# Side-chain swaps in a minibinder against SdhE

The target was the FAD assembly factor SdhE from Rhodospirillaceae.

Target sequence: MDLAALPPRRKRTLYRAQHRGMKEADIFIGAFAVDRLETMTDDQHDRFEALLEEHDADIMDWIMGRAEPPVAYRTDVMDMLRTFKLHP

Starting binder, 83 residues: MLREFIRSKYDRLKEEEESEGPSYYAGHLIYLDAIQTIRQDYPERADELLALVKFVRDSRLSDREYIRSYIEDFEKMLRVLDR

The two are predicted to dock like this:
């Protein structure tokens, strides 16, 4: 990822994804943002940004399949998160 | 199978817990990867096993305390699989 090329709003989103306060969320959502944020469409970025307003434990439950997300978050971005793989 | 997979991850997490200078990042990766694998590769048992998962809600826990919580989740899963 080229940080210098990110618009300021997307840099802010990257920071928010990386600094959640819940270790699992910092690692997973942060890594996802590093991998995908630069190439998201503006609509995808809007959806991702809105998702980041939710509580970390809820987001992680939705990503990992412990609960179904609310209809508003059943989006292509959620599908991307659910298929994203961390590497050992 | 499934029991051997979970036991292997449990053993790796126990090694991380016992380490004196660990990369606790590895423990978080082991845990998250295991959860994804259960959901994707063992869908018939996923609902039952993933209901036992507890994402820690307190950011003030140490990395060692997080690893301990992960170990407890896997202990619960192993007990369910052993019936």
């Amino acid at each position: 990822m080229d940080l210098a090329a990110l618009p300021p709003r997307r840099k802010r989103t990257l920071y928010r994804a990386q600094h959640r306060g819940m270790k699992e969320a910092d690692i997973f959502i942060g890594a996802f943002a590093v991998d995908r944020l630069e190439t998201m469409t503006d609509d995808q970025h809007d959806r991702f940004e809105a998702l980041l307003e939710e509580h970390d434990a809820d987001i992680m439950d939705w990503i990992m399949g412990r609960a179904e997300p609310p209809v508003a978050y059943r989006t292509d971005v959620m599908d991307m998160l659910r298929t994203f793989k961390l590497h050992p | 199978m499934l029991r051997e997979f979970i036991r292997s991850k449990y053993d790796r997490l126990k090694e991380e817990e016992e380490s004196e200078g660990p990369s606790y990042y590895a423990g978080h990766l082991i845990y998250l990867d295991a959860i994804q694998t259960i959901r994707q590769d063992y869908p018939e048992r996923a609902d039952e096993l993933l209901a036992l998962v507890k994402f820690v809600r307190d950011s003030r826990l140490s990395d060692r305390e997080y690893i301990r919580s992960y170990i407890e989740d896997f202990e619960k899963m192993l007990r369910v699989l052993d019936r």

Every structure and binding outcome described here was computed, not measured.

## Mutant 1: Y70W

Y70W probably left the binder holding the target far less tightly than the starting design, our first baseline. In binder helix 4, Y70 had rested against target E24 and hydrogen-bonded to it. The mutant had no reliable predicted pose. Tryptophan is bulkier and lacks the hydroxyl, so either crowding or a lost hydrogen bond could have been responsible.

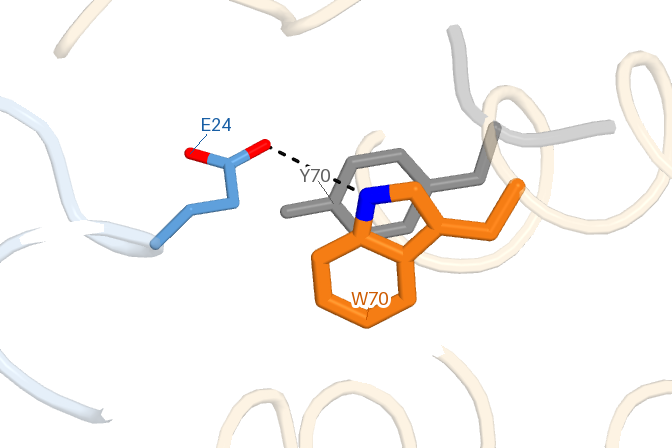
Y70W beside target E24, with the old side chain gray, the new one orange and target residues blue. These views use one predicted model apiece and draw its polar contacts as dashes; the description keeps to bonds found in a majority of the models.

## Mutant 2: V56T

When it came to V56T, predicted binding got much worse. V56, in a binder loop, had only grazed target M22 and E24, and the mutant could not be placed with confidence. Threonine keeps valine's shape while trading a methyl for a hydroxyl, but such faint contacts did not explain so large a loss.

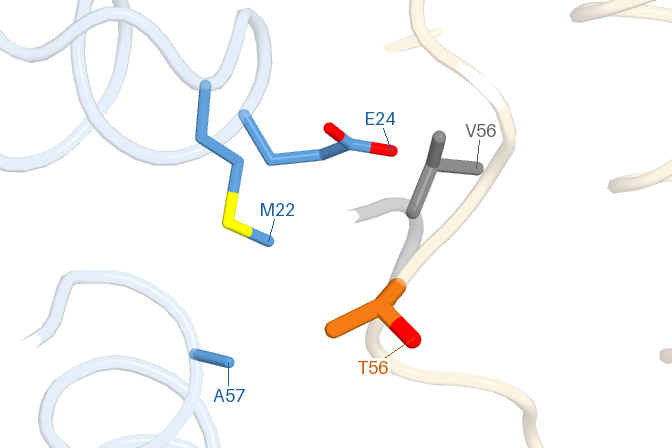
V56T with target M22, E24 and A57.

## Mutant 3: D63T

With D63T in the binder, expected binding went down sharply. D63, in helix 4, had formed a salt bridge with target K23, whereas the mutant's position on the target was uncertain. Neutral threonine cannot balance a lysine's positive charge, which suggested that the charge pair mattered.

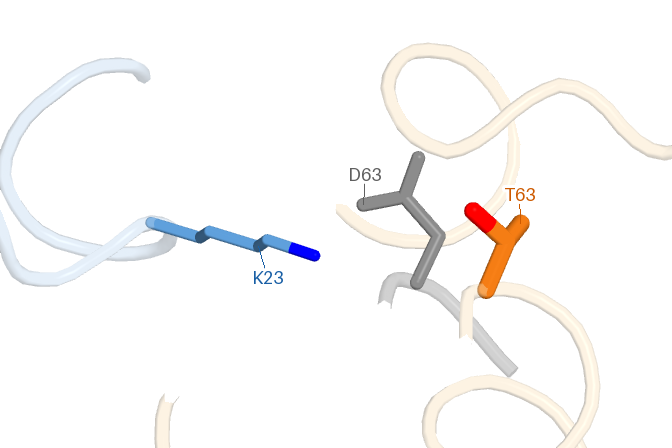
D63T near target K23.

## Mutant 4: V53K

Bearing V53K, the binder was predicted to bind far less strongly. Its loop residue V53 had touched target R66 and hydrogen-bonded to it through the backbone. No dependable pose emerged with lysine. A backbone bond needs no particular side chain, but it does need the right loop shape, which a long, flexible residue may not have supported.

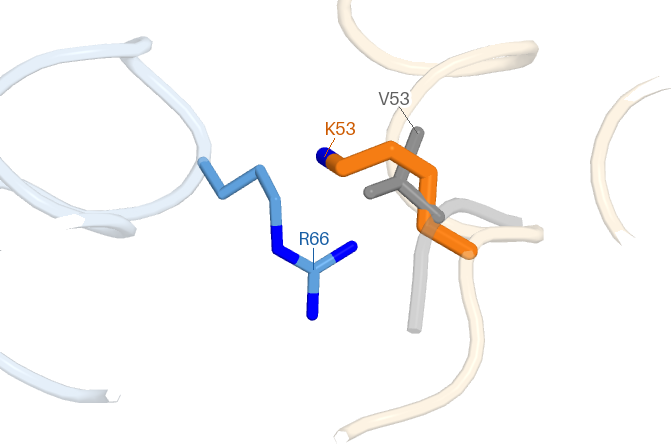
V53K laid onto the baseline pose, beside target R66.

## Mutant 5: V53A

I'd call V53A a loser for predicted binding, though by a smaller margin than lysine. Again the model could not settle on a complex. Alanine offered less surface to target R66 and lacked valine's branching, which restricts the backbone. Being small and nonpolar was apparently not enough.

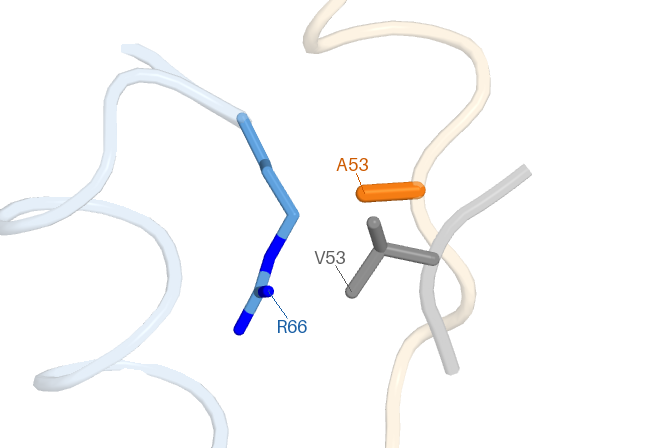
V53A next to target R66.

## Mutant 6: V53D

V53D probably left the binder much more loosely attached. An aspartate beside target R66 might look like a ready salt bridge, yet no credible pose replaced valine's packing and backbone bond. With positive and negative residues both faring badly, shape and nonpolar character seemed more important here than charge.

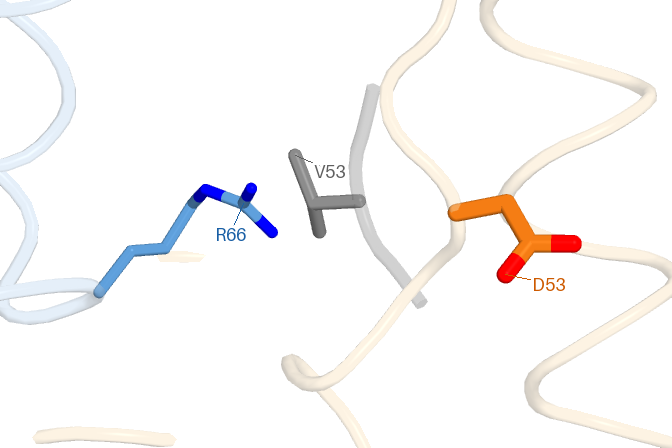
V53D superimposed on the baseline pose, with target R66.

## Mutant 7: F55W

As for F55W, predicted binding got better. In the binder loop, F55 had lain against target M22, E24, M60, M64 and R66. W55 kept all but R66, reached target A57 and hydrogen-bonded to target D61. The larger indole plausibly suited this methionine-rich patch, and its NH supplied a donor that phenylalanine lacks.

Nearby, binder L50 took over from V53 in packing against target R66, and binder R57 lost contact with target A57. This mutant became the baseline.

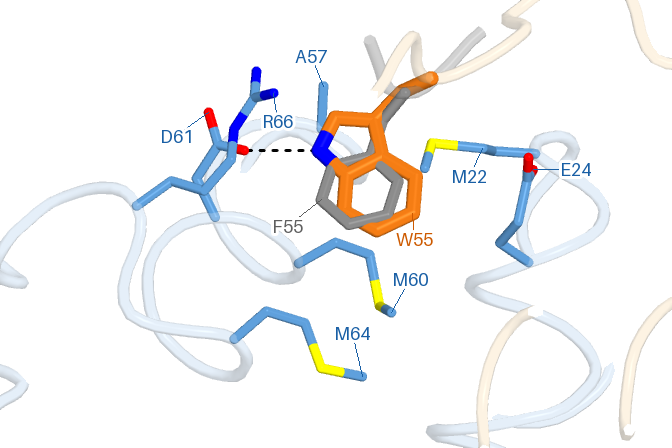
F55W among target M22, E24, A57, M60, D61, M64 and R66.

## Mutant 8: A51V

When A51V was made, expected binding stayed about level. Alanine and valine alike merely brushed target R66 from binder helix 3, so the extra bulk found little to do. Binder Q36 lost its contact with target F28 at no evident cost. The swap was not kept.

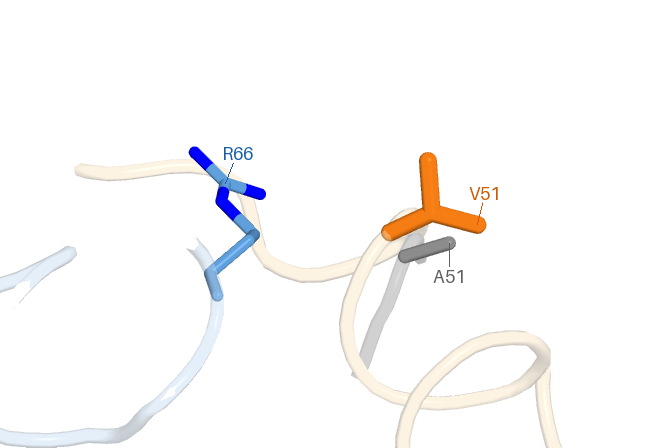
A51V near target R66.

## Mutant 9: Y25N

Carrying Y25N, the binder was predicted to bind less strongly. Y25, in helix 2, had leaned on target I27, while asparagine only skimmed target K23. Binder W55 also lost contact with target A57. A short polar amide was presumably a poor substitute for an aromatic ring covering an isoleucine.

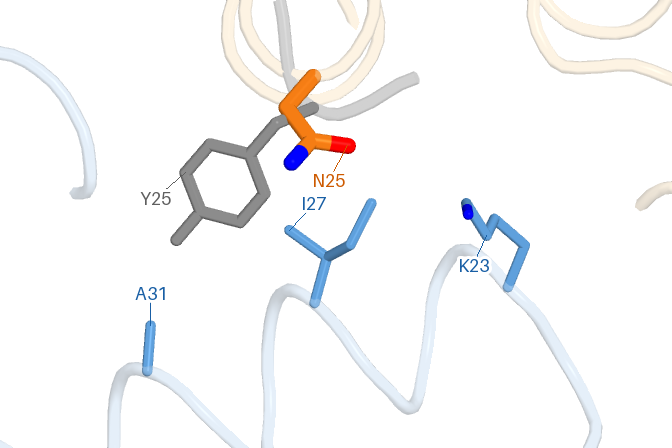
Y25N with target K23, I27 and A31.

## Mutant 10: V53W

I'd call V53W a heavy loser for modelled binding. In this baseline, binder V53 had kept its backbone hydrogen bond to target R66 without packing against it, and the mutant gave no trustworthy pose. Smaller, larger and charged replacements had now all done worse, consistent with compact, branched valine holding the loop in shape.

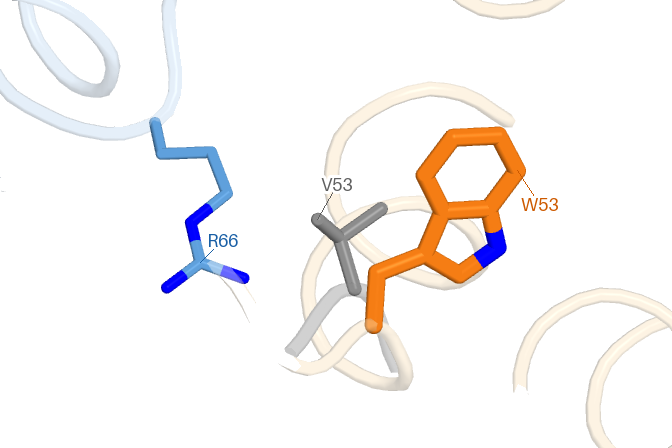
V53W overlaid on the baseline pose, beside target R66.

## Mutant 11: Y66D

Y66D probably left the binder gripping the target far more weakly. Y66, in binder helix 4, had packed against target K23, and the mutant's binding mode was unresolved. Aspartate offered a complementary charge, but that apparently could not replace what the whole tyrosine side chain provided.

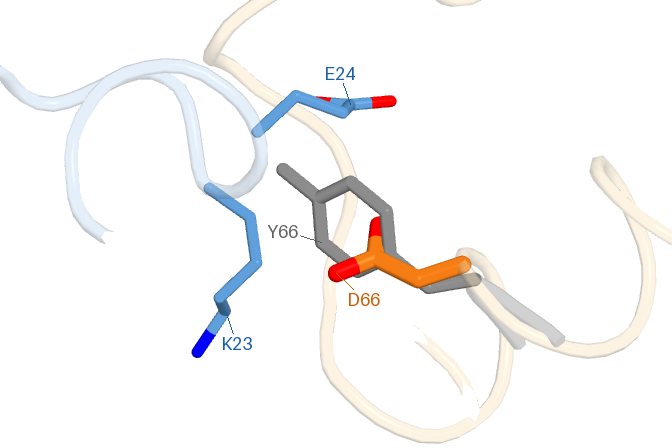
Y66D placed on the baseline pose, with target K23 and E24.

## Mutant 12: L50A

In the case of L50A, predicted binding got much worse. From binder helix 3, L50 had met target R66 through both side-chain packing and a backbone hydrogen bond. The mutant could not be positioned reliably. Alanine could in principle still make that bond, so the loss pointed to leucine's nonpolar bulk.

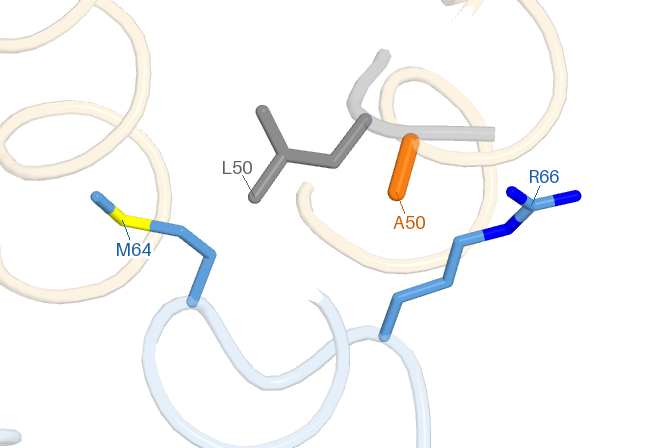
L50A near target M64 and R66.

## Mutant 13: K54I

With K54I in place, expected binding stayed roughly put. Neither residue made a lasting contact with the target from this binder loop position, which may explain why so different a side chain was tolerated. Binder R39 lost its hydrogen bond to the backbone of target M64. The baseline was unchanged.

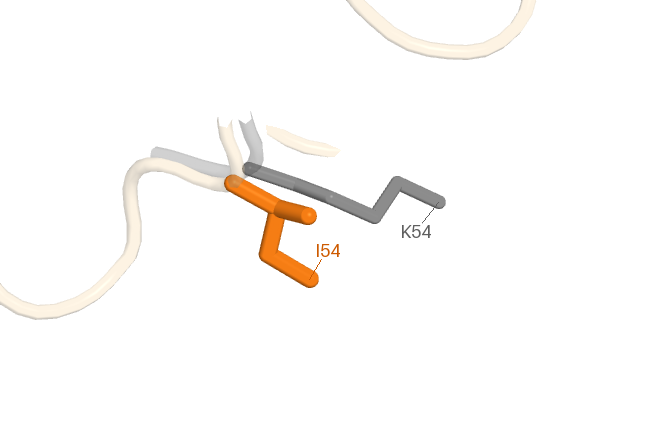
K54I, with no target residue close enough to be drawn.

## Mutant 14: L50P

Bearing L50P, the binder was computed to bind far less strongly. No convincing pose remained to show the packing or backbone bond with target R66. Like alanine, proline lacks leucine's reach, and it may also have distorted binder helix 3.

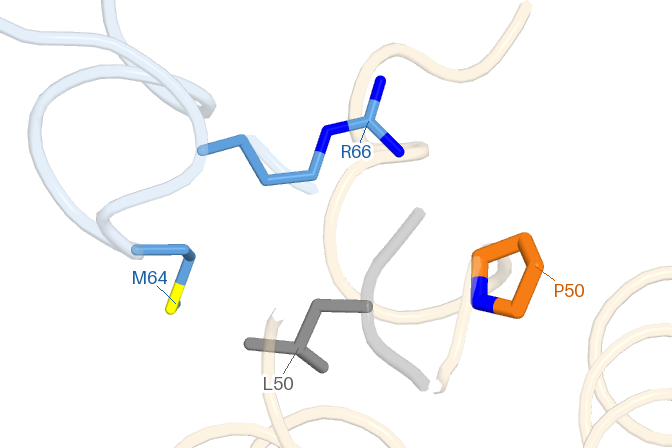
L50P laid onto the baseline pose, with target M64 and R66.

## Mutant 15: Y66F

I'd call Y66F a major loser for predicted binding. The ring still lay against target K23, but contacts shifted elsewhere. Binder L50 lost both its packing and its backbone bond to target R66, binder W55 exchanged target M22 for R66, and binder R57 gained a salt bridge with target E24.

Only a hydroxyl had been removed, and it had made no hydrogen bond to the target, so the local contacts did not explain the result. Taken with Y66D, this hinted that both ring and hydroxyl helped keep the binder in shape.

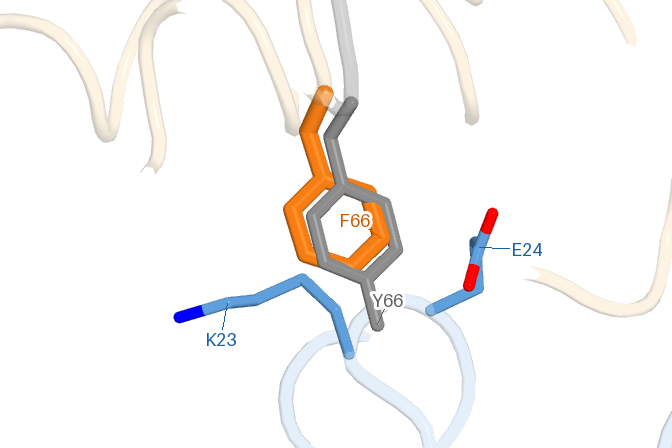
Y66F beside target K23 and E24.

## Mutant 16: Q40D

Q40D probably left the binder holding the target far more tightly. In binder helix 2, Q40 had hydrogen-bonded to target K85, and D40 turned that contact into a salt bridge. The added charge attraction likely drove the gain, even though binder R39 lost its bond to the backbone of target M64. The new baseline carried F55W+Q40D.

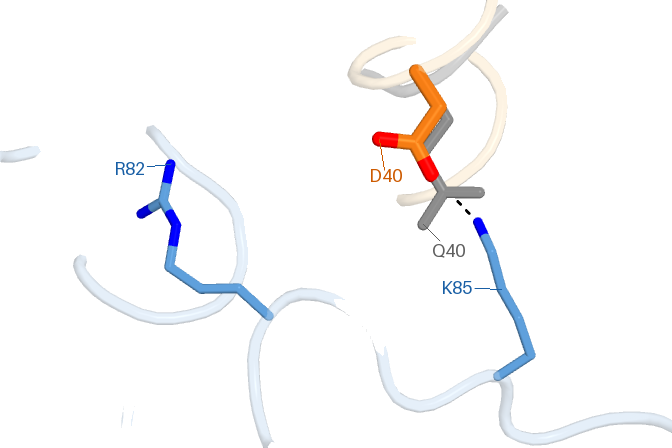
Q40D with target R82 and K85.

## Mutant 17: H28G

When it came to H28G, predicted binding got better. H28, in binder helix 2, had pressed on target K23 and I27. Glycine scarcely reached I27, but binder Y31 gained a contact with target E24. Removing the imidazole may have let the helix settle more comfortably, a reminder that an existing contact need not be a helpful one. The swap was kept.

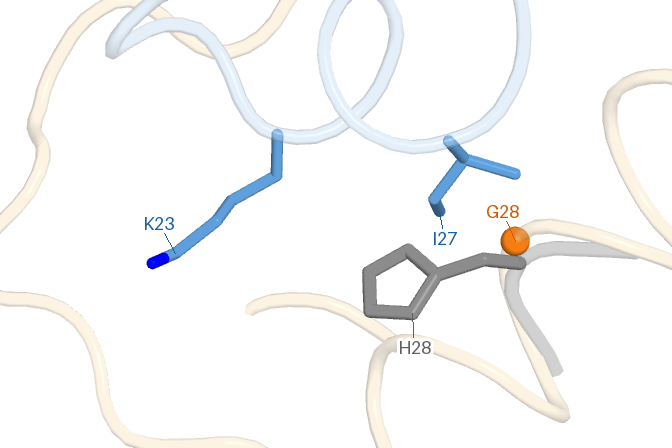
H28G near target K23 and I27.

## The resulting design

The best design carried H28G+Q40D+F55W. It had a confidently modelled interface and was predicted to bind far better than the starting binder.

Final sequence: MLREFIRSKYDRLKEEEESEGPSYYAGGLIYLDAIQTIRDDYPERADELLALVKWVRDSRLSDREYIRSYIEDFEKMLRVLDR

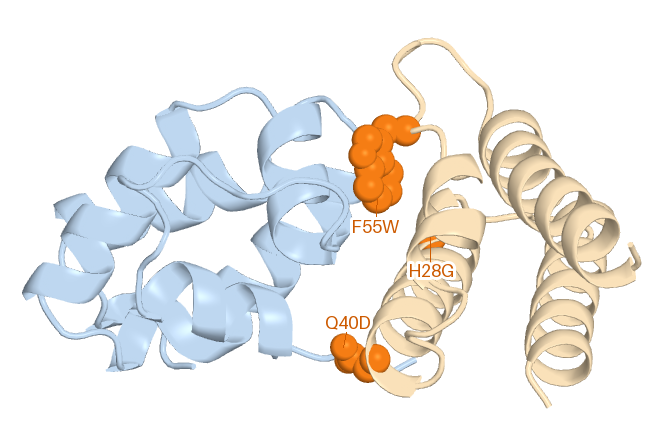
The final complex, with the target pale blue, the binder pale orange and the side chains that differ from the start as orange spheres.

## What the predictions favored for SdhE

The predictions favored a large aromatic with a hydrogen-bond donor at binder position 55, where tryptophan covered target M22, M60 and M64 and bonded to target D61. They also favored acids facing the target's lysines: binder D40 for K85 and, judging from the starting design, binder D63 for K23.

Tyrosine was preferred at binder position 25 against target I27, at 66 against target K23 and at 70 against target E24. Around target R66, the binder did best with L50 and V53, both making backbone hydrogen bonds, and it also preferred valine at nearby position 56. At binder position 28, glycine outdid histidine.

Binder Y24, L29, Y31, L32, I35, Q36 and R39 completed the modelled interface, adding packing on target residues including I27, F28, M64 and L86, and hydrogen bonds to the target's backbone. None was varied, so their preferences remained untested. Binder positions 51 and 54 tolerated the swaps tried.

The predictions argued against shortening binder L50, replacing V53 or Y25, and removing the charge of D63. They also disfavored seemingly conservative swaps such as V56T, Y66F and Y70W. Opposite charge alone was no guarantee: aspartate was predicted to help where it upgraded a polar contact, and to hurt where it displaced valine or tyrosine.